# Edits to a nanobody against an HdeA/HdeB family protein

Target, an HdeA/HdeB family protein: MRALMMGLIGLGLTSGMAAAQGMDPANCAQSAKVVMEAVQARKDGIPQARTERELRRVLDRNAGQQLAEWIYSLPADELTPEVGRSWKAQCEGQ

Starting nanobody, numbered sequentially along its chain: QVQLVESGGGLVQAGGSLRLSCAASGFTSSVILMAWFRRAPGKEREFVAAISTILGNTFYTDSVKGRFTISRDHAKNTVSLQMNSLRPEDTAVYYCAAARTFDFEPEGFNYWGQGTRVTVSA

Here is the predicted structure of the unmutated complex.
């Protein structure tokens, strides 16, 4: 896993402003909880735009937008804890 | 539903290069992982390379590291595989695949292209 992160060393050094406003991307377990809150928001009928705004506030702006698009595009029967686990796995694989 | 169409396969001599492309269409926002797999004659499908769609991380099987580069153009919904320093053992049908979950096993991929043939002659 850490060897895969070496490809991001040059990219990660310039993202300090986004990390300072949201969860640190290296805190993958905490961001997975945020993802599961967004899943619950969709289940509760919250519009994508509102969930996206909260994800962008808590996480990186670009990642937050893409996370909302992903979560709201999934089949409804796939809104399970696996969503948070998949995000955590992507986050850790860097 | 997501449709994947590969292109760029062909015949090339050892040491040569090819660039494969995969065009994705349909409801691609549900996709979190895109990958290339290959099936050599008489062998099972094996993982070659993947790219995550949100964080853009790349993953490679050991035998292609340093020779192959996966990249994604999210504006065009395309994924490419630049294959350099090709060897006869790279001969295979190459498949583009996409998953809604982060799982590198072939069974975890929800969408598959038809494949494009790559032949590397000695």
């Amino acid at each position: 896993m850490r060897a895969l992160m070496m490809g991001l060393i040059g990219l990660g050094l310039t993202s300090g402003m986004a990390a300072a406003q949201g969860m640190d991307p290296a805190n993958c377990a905490q961001s997975a909880k945020v993802v599961m809150e967004a899943v619950q928001a969709r289940k509760d009928g919250i519009p994508q735009a509102r969930t996206e705004r909260e994800l962008r506030r808590v996480l990186d702006r670009n990642a937050g937008q893409q996370l909302a698009e992903w979560i709201y595009s999934l089949p409804a029967d796939e809104l399970t804890p696996e969503v948070g686990r998949s995000w955590k796995a992507q986050c850790e694989g860097q | 539903q997501v449709q994947l169409v590969e292109s760029g396969g062909g015949l090339v001599q050892a040491g040569g290069s090819l660039r494969l492309s995969c065009a994705a269409s349909g409801f691609t926002s549900s996709v979190i992982l895109m990958a290339w797999f290959r099936r050599a004659p008489g062998k099972e499908r094996e993982f070659v390379a993947a790219i995550s769609t949100i964080l853009g991380n790349t993953f490679y099987t050991d035998s292609v590291k340093g020779r192959f580069t996966i990249s994604r153009d999210h504006a065009k919904n395309t994924v490419s595989l630049q294959m350099n320093s090709l060897r006869p053992e790279d001969t295979a049908v190459y498949y583009c695949a996409a998953a809604r979950t982060f799982d590198f096993e072939p069974e975890g991929f929800n969408y598959w292209g038809q494949g494009t043939r790559v032949t590397v002659s000695a």

Every structure and outcome here was computed, and none was measured.

## Mutant 1: L55→G

L55→G, in the binder's CDR2, was predicted to impair binding severely relative to the starting design, the initial reference. The leucine had rested against target W87, Q90 and C91, with a backbone hydrogen bond to Q90. The mutant had no reliable pose, so its contacts were unknown. Losing the side chain probably removed important nonpolar packing, and leucine was retained.

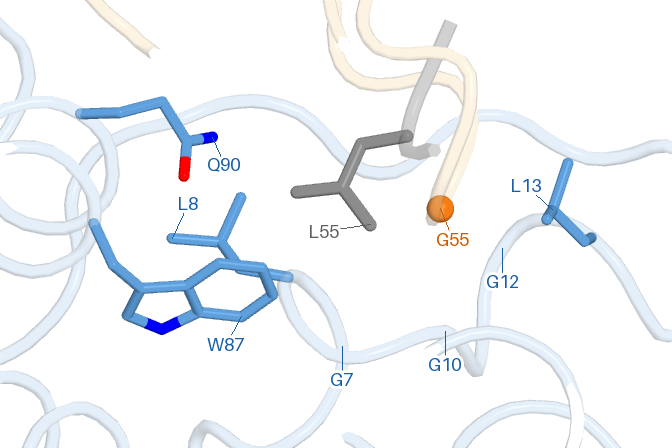
L55→G near target W87 and Q90, with the old side chain gray, the new residue orange and target residues blue. In every panel, a dashed line is a polar contact in that particular model; the discussion ignores those that don't recur across predictions.

## Mutant 2: I32→W

The CDR1 edit I32→W was predicted to be highly damaging and was dropped. Isoleucine had leaned on target W70, whereas the tryptophan mutant could not be placed with confidence. The large, rigid indole may have needed more room than the site offered.

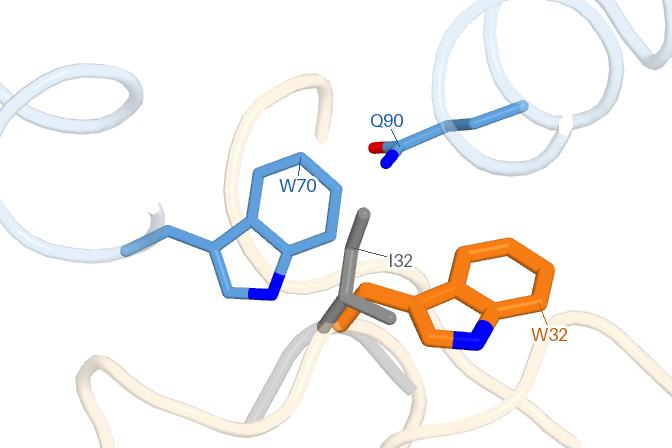
I32→W, overlaid on the reference pose beside target W70 and Q90.

## Mutant 3: V31→I and T101→L

Together, V31→I in CDR1 and T101→L in CDR3 were predicted to improve binding. Binder residue 31 only grazed target W70 in either form. T101 had skimmed target E82 and S86, while the longer, nonpolar leucine settled against S86. That closer fit might explain the gain, although neither edit was tested alone. Both entered the reference.

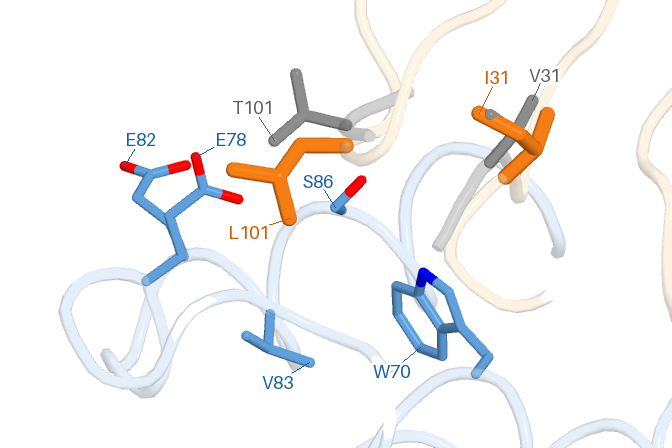
V31→I and T101→L with target W70, E82, V83 and S86.

## Mutant 4: I32→G and S52→G

Combining I32→G in CDR1 with S52→G in CDR2 was predicted to impair binding greatly. In the reference, I32 touched target W70 and Q90, and S52 lay against Q90 and hydrogen-bonded to it. No dependable pose emerged for the mutant. Glycine removes a side chain and loosens the backbone, but this comparison alone could not show which site mattered. The pair was set aside.

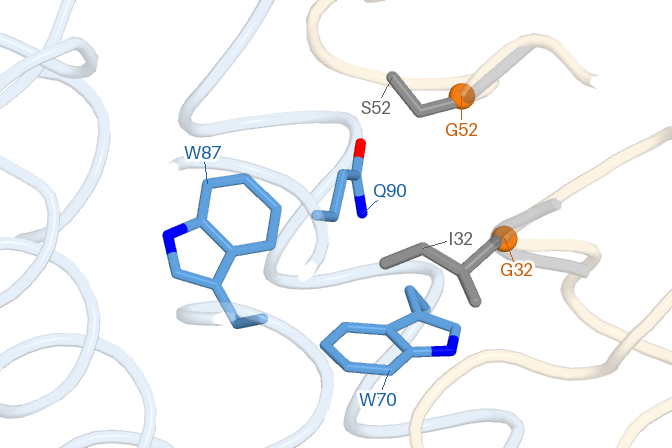
I32→G and S52→G, overlaid on the reference pose with target W70, W87 and Q90.

## Mutant 5: P106→A

P106→A, in CDR3, was predicted to be very damaging. The proline had made no consistent contact with the target, and the mutant's placement was uncertain, so contacts did not explain the loss. Because proline restricts backbone rotation, it may have held CDR3 in a useful shape. P106 stayed.

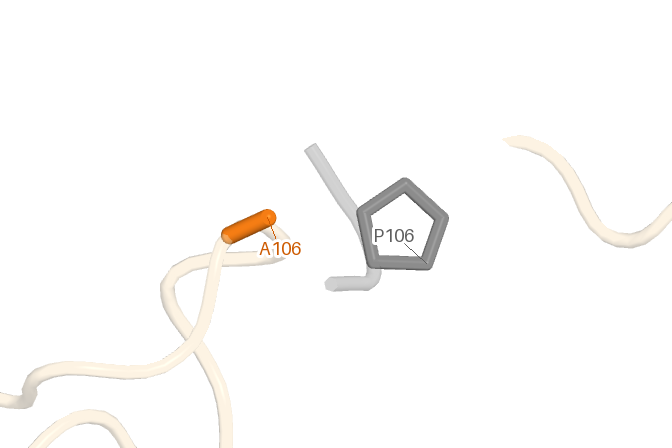
P106→A, overlaid on the reference pose, with no target residue near enough to draw.

## Mutant 6: I54→L

The CDR2 edit I54→L was predicted to impair binding. Isoleucine had nestled among target A63, Q66, L67, W70 and W87. Leucine kept Q66, W70 and W87 and added a backbone hydrogen bond to Q90, but lost A63 and L67. These isomers differ in where they branch, which suggested that this patch was sensitive to shape as well as hydrophobicity. The reference kept I54.

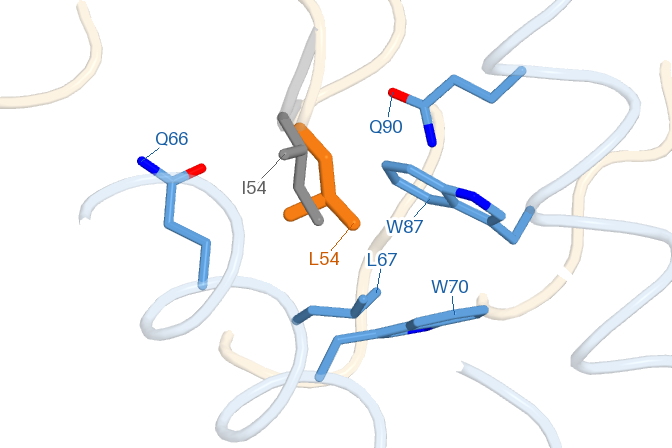
I54→L among target Q66, L67, W70, W87 and Q90, with the reference overlaid on the mutant's pose.

## Mutant 7: N57→D

N57→D, also in CDR2, was predicted to be damaging. Asparagine had hydrogen-bonded to the backbone of target Q90, whereas aspartate merely brushed A20 and Q90. Aspartate is charged and lacks the amide's hydrogen-bond donor, which probably made it a poorer partner for a backbone carbonyl.

The pose also moved. Binder S29 gained a hydrogen bond to target E69 and binder F102 reached target W87, but binder S52 and L55 lost their packing against Q90, and S52 its hydrogen bond too. The edit was not kept.

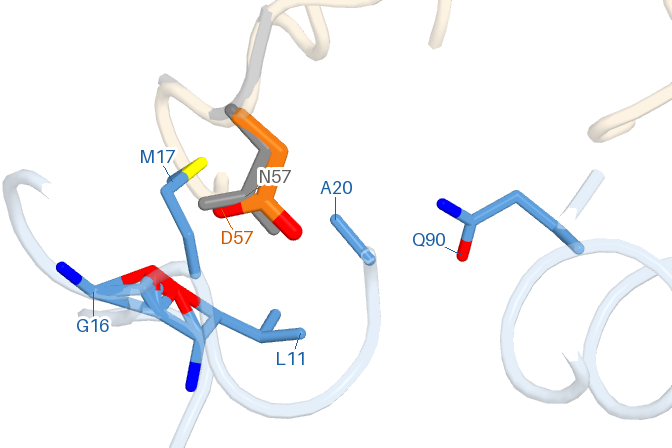
N57→D near target M17, A20 and Q90, with the reference overlaid on the mutant's pose.

## Mutant 8: S52→G

On its own, S52→G in CDR2 was predicted to be highly advantageous, and it joined the reference. Glycine gave up serine's hydrogen bond to target Q90 and scarcely touched that residue, and binder L55 also stopped packing there. In exchange, binder F27 met target S73, and binder N57 gained a hydrogen bond to the backbone of target C91.

A smaller, more flexible residue may have let the loop settle more favorably, outweighing the lost bond. The result also pointed to I32→G as the likely source of harm in mutant 4.

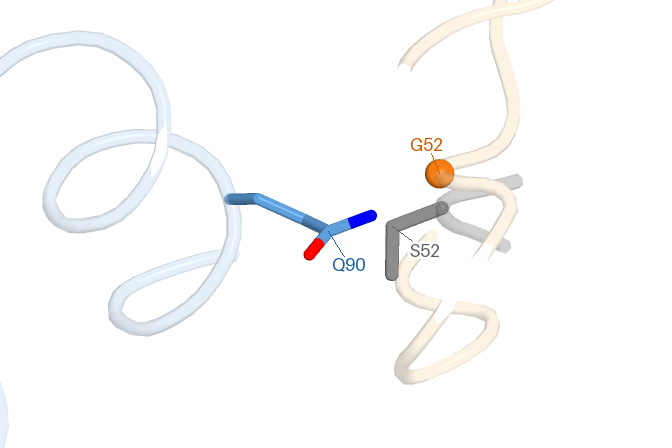
S52→G beside target Q90.

## Mutant 9: R100→L and L101→R

The CDR3 swap of R100→L and L101→R was predicted to impair binding severely. R100 had formed a salt bridge with target E78, lain along L74 and P75, and made a backbone hydrogen bond to W70. L101 had covered target E82, V83 and S86. The mutant yielded no trustworthy pose and was discarded. Since net charge was unchanged, the placement of the charged and nonpolar side chains probably mattered.

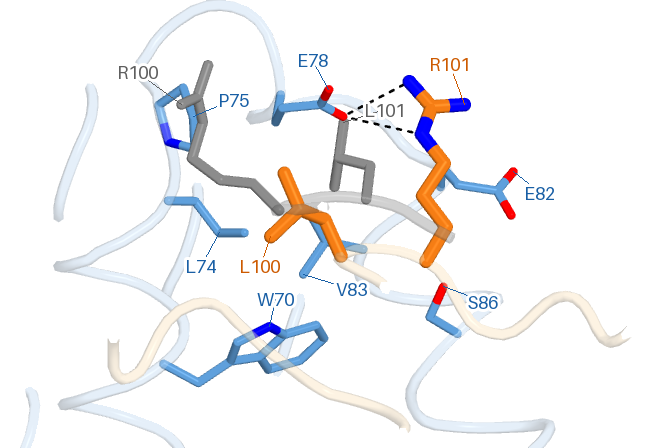
R100→L and L101→R with target W70, L74, P75, E78, E82, V83 and S86.

## Mutant 10: I32→L

In CDR1, I32→L was predicted to improve binding. Isoleucine had contacted only target W70 in this reference, while leucine reached S86, W87 and Q90 as well. Branching farther from the backbone apparently let it span the space between the target's helices. Although binder I54 lost target A63 and binder L101 lost target E82, this mutant became the reference.

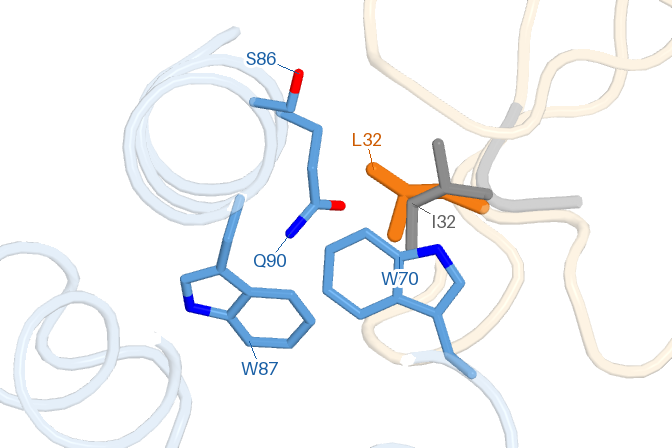
I32→L among target W70, S86, W87 and Q90.

## Mutant 11: L32→P and F59→Y

L32→P in CDR1, paired with F59→Y in CDR2, was predicted to be severely damaging. L32 had sat between target W70 and W87, and F59 had rested on target Q90, G93 and Q94. The new contacts could not be reliably modelled. Proline may have distorted CDR1, but its effect could not be separated from that of tyrosine's added hydroxyl. Neither edit was retained.

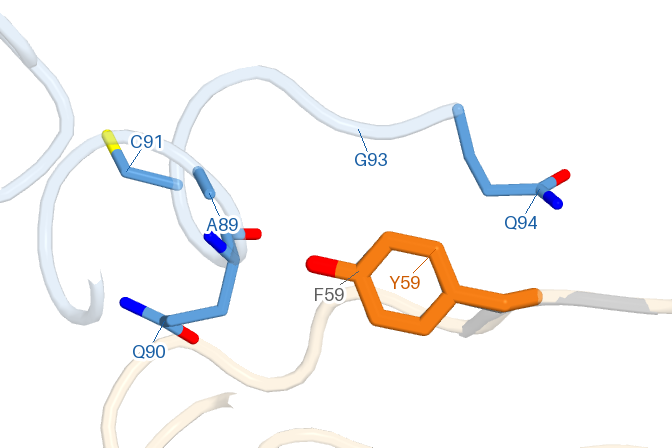
F59→Y, overlaid on the reference pose near target Q90, G93 and Q94.

## Mutant 12: L101→T and F104→P

The CDR3 edits L101→T and F104→P were predicted to impair binding sharply. Leucine had touched target V83 and S86, whereas the shorter threonine kept only S86. Binder residue 104 had no persistent target contact in either form. Reduced nonpolar packing, a loop reshaped by proline, or both could have been responsible. The reference stood.

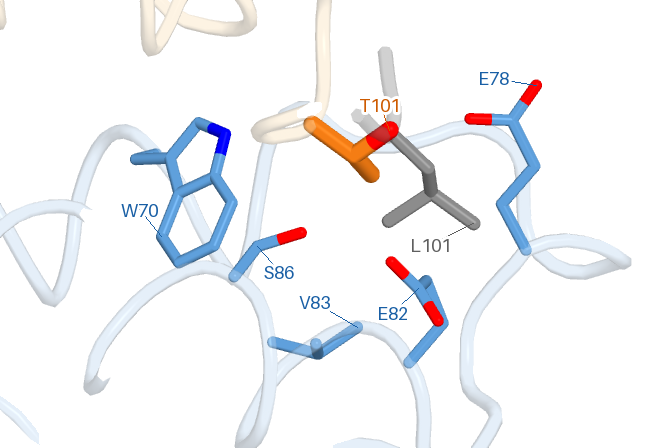
L101→T near target E82, V83 and S86.

## Mutant 13: S30→G and R100→E

S30→G in CDR1 together with R100→E in CDR3 was predicted to be highly damaging. Both original residues had made backbone hydrogen bonds to target W70, and S30 had also touched S73. No convincing pose was found. Glutamate could have turned the attraction to target E78 into repulsion, while glycine might have loosened CDR1. Both edits were dropped.

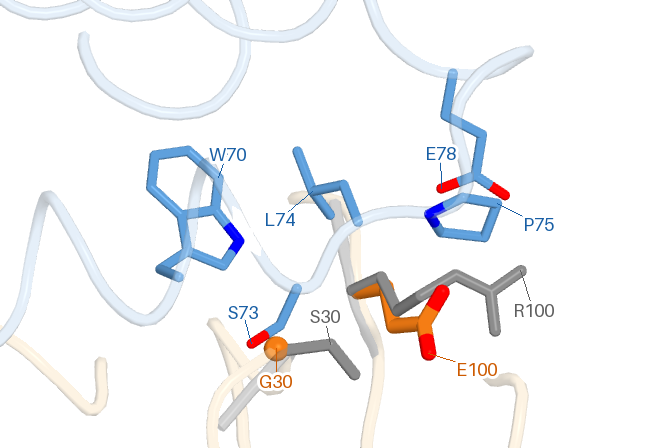
S30→G and R100→E, overlaid on the reference pose with target W70, S73, L74, P75 and E78.

## Mutant 14: S30→W

The single CDR1 edit S30→W was predicted to impair binding greatly. Tryptophan still touched target S73, but the backbone hydrogen bond to W70 disappeared. Farther away, binder L55 traded target P25 for Q90. The bulky ring may have displaced the binder's main chain, which is one way a side-chain edit can break a backbone bond. Serine remained.

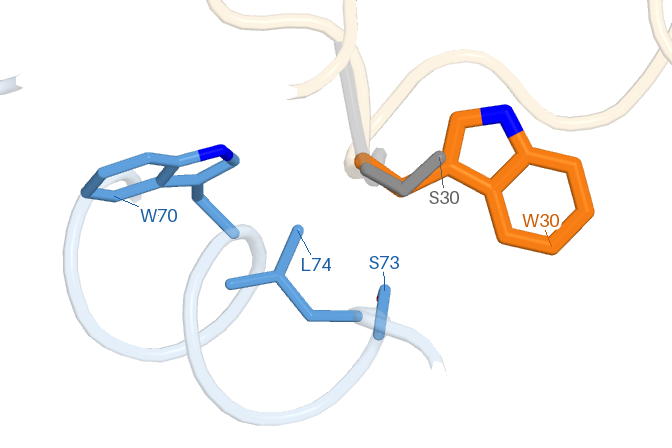
S30→W beside target W70, S73 and L74.

## Mutant 15: S30→D and L55→E

Introducing S30→D in CDR1 and L55→E in CDR2 was predicted to be very damaging. S30 had engaged target W70 and S73, and L55 had lain against target P25, W87 and C91. The mutant's binding mode was unresolved. Burying a carboxylate in the leucine's nonpolar site would probably be costly, though the aspartate could also have contributed. Neither was carried forward.

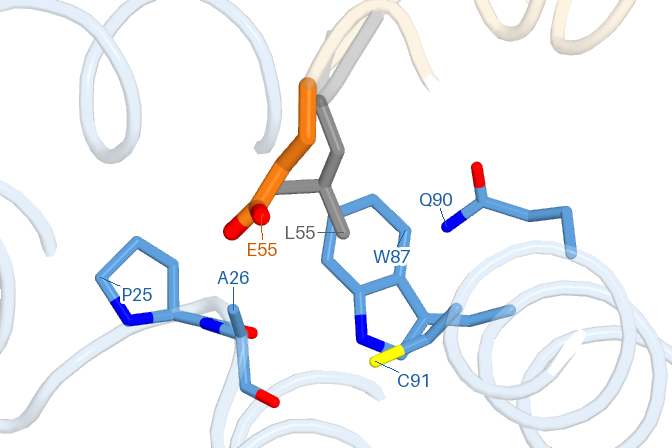
L55→E, overlaid on the reference pose near target P25, A26, W87, Q90 and C91.

## Mutant 16: L32→I and L101→T

Restoring two starting residues through L32→I and L101→T was predicted to impair binding severely. I32 kept target W70 and S86 but lost W87 and Q90, while T101 touched target E82 in place of V83 and S86. Binder I54 and L55 gained backbone hydrogen bonds to target Q90, but L55 left target P25 and binder N57 lost its bond to target C91.

The result agreed with the preference for leucine in mutant 10, although the share due to L101→T remained unknown. Both leucines stayed.

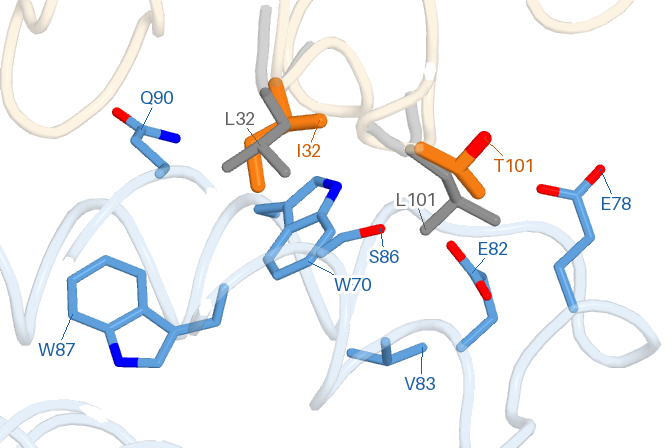
L32→I and L101→T with target W70, E82, V83, S86, W87 and Q90.

## Mutant 17: L32→F

L32→F, in CDR1, was predicted to be damaging and was not adopted. Like leucine, phenylalanine contacted target W70, S86, W87 and Q90, so its partners alone did not explain the loss. Elsewhere, binder I54 regained target A63, and binder L55 left target P25 to pack against and hydrogen-bond with Q90. The larger, flat ring may have nudged the interface into a less favorable fit.

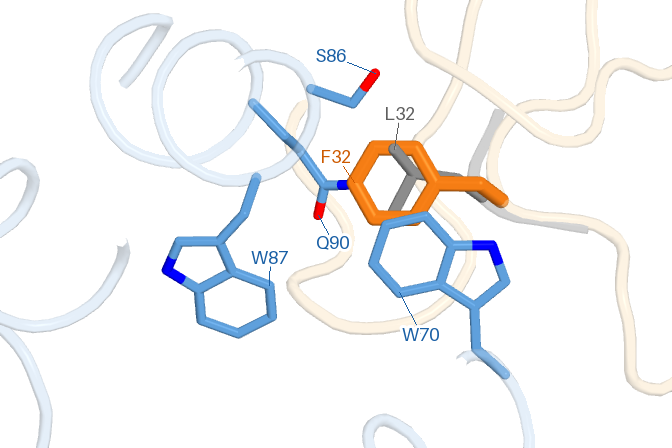
L32→F among target W70, S86, W87 and Q90.

## The final design

Mutant 10 was the best design overall, carrying V31→I, I32→L, S52→G and T101→L. Together these edits were predicted to improve binding greatly over the start, and the interface was modelled with confidence.

Final sequence: QVQLVESGGGLVQAGGSLRLSCAASGFTSSILLMAWFRRAPGKEREFVAAIGTILGNTFYTDSVKGRFTISRDHAKNTVSLQMNSLRPEDTAVYYCAAARLFDFEPEGFNYWGQGTRVTVSA

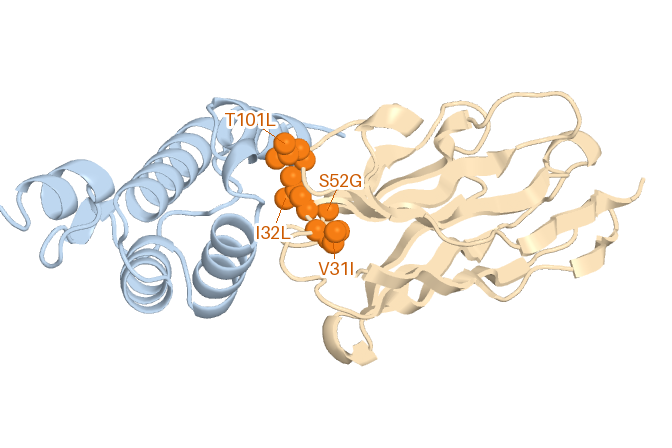
The whole final complex, with the target pale blue, the binder pale orange and side chains that differ from the start as orange spheres.

## What this target wants from a binder

The predictions favored well-fitted aliphatic side chains around target W70 and W87: leucine at binder position 32, isoleucine at 54 and leucine at 55. Shape mattered locally, since leucine surpassed isoleucine at 32 and the order reversed at 54. Binder L101 covered target V83 and S86, though it was only ever edited alongside another position. Binder F59 and F102 supplied aromatic packing around target Q90, but their separate contributions were untested.

The favored polar contacts came from a small serine at binder position 30, with its backbone bond to target W70, an asparagine at 57 facing the backbone of target Q90 and C91, and an arginine at 100 paired with target E78, although R100 was never edited alone. Binder G52 and P106 were also preferred, possibly for their effects on loop shape.

The predictions argued against aromatic bulk at binder positions 30 and 32, removal of the side chain at 55 and aspartate at 57. On the weaker evidence of paired edits, they also disfavored glycine or proline at 32 and acidic residues at 30, 55 and 100.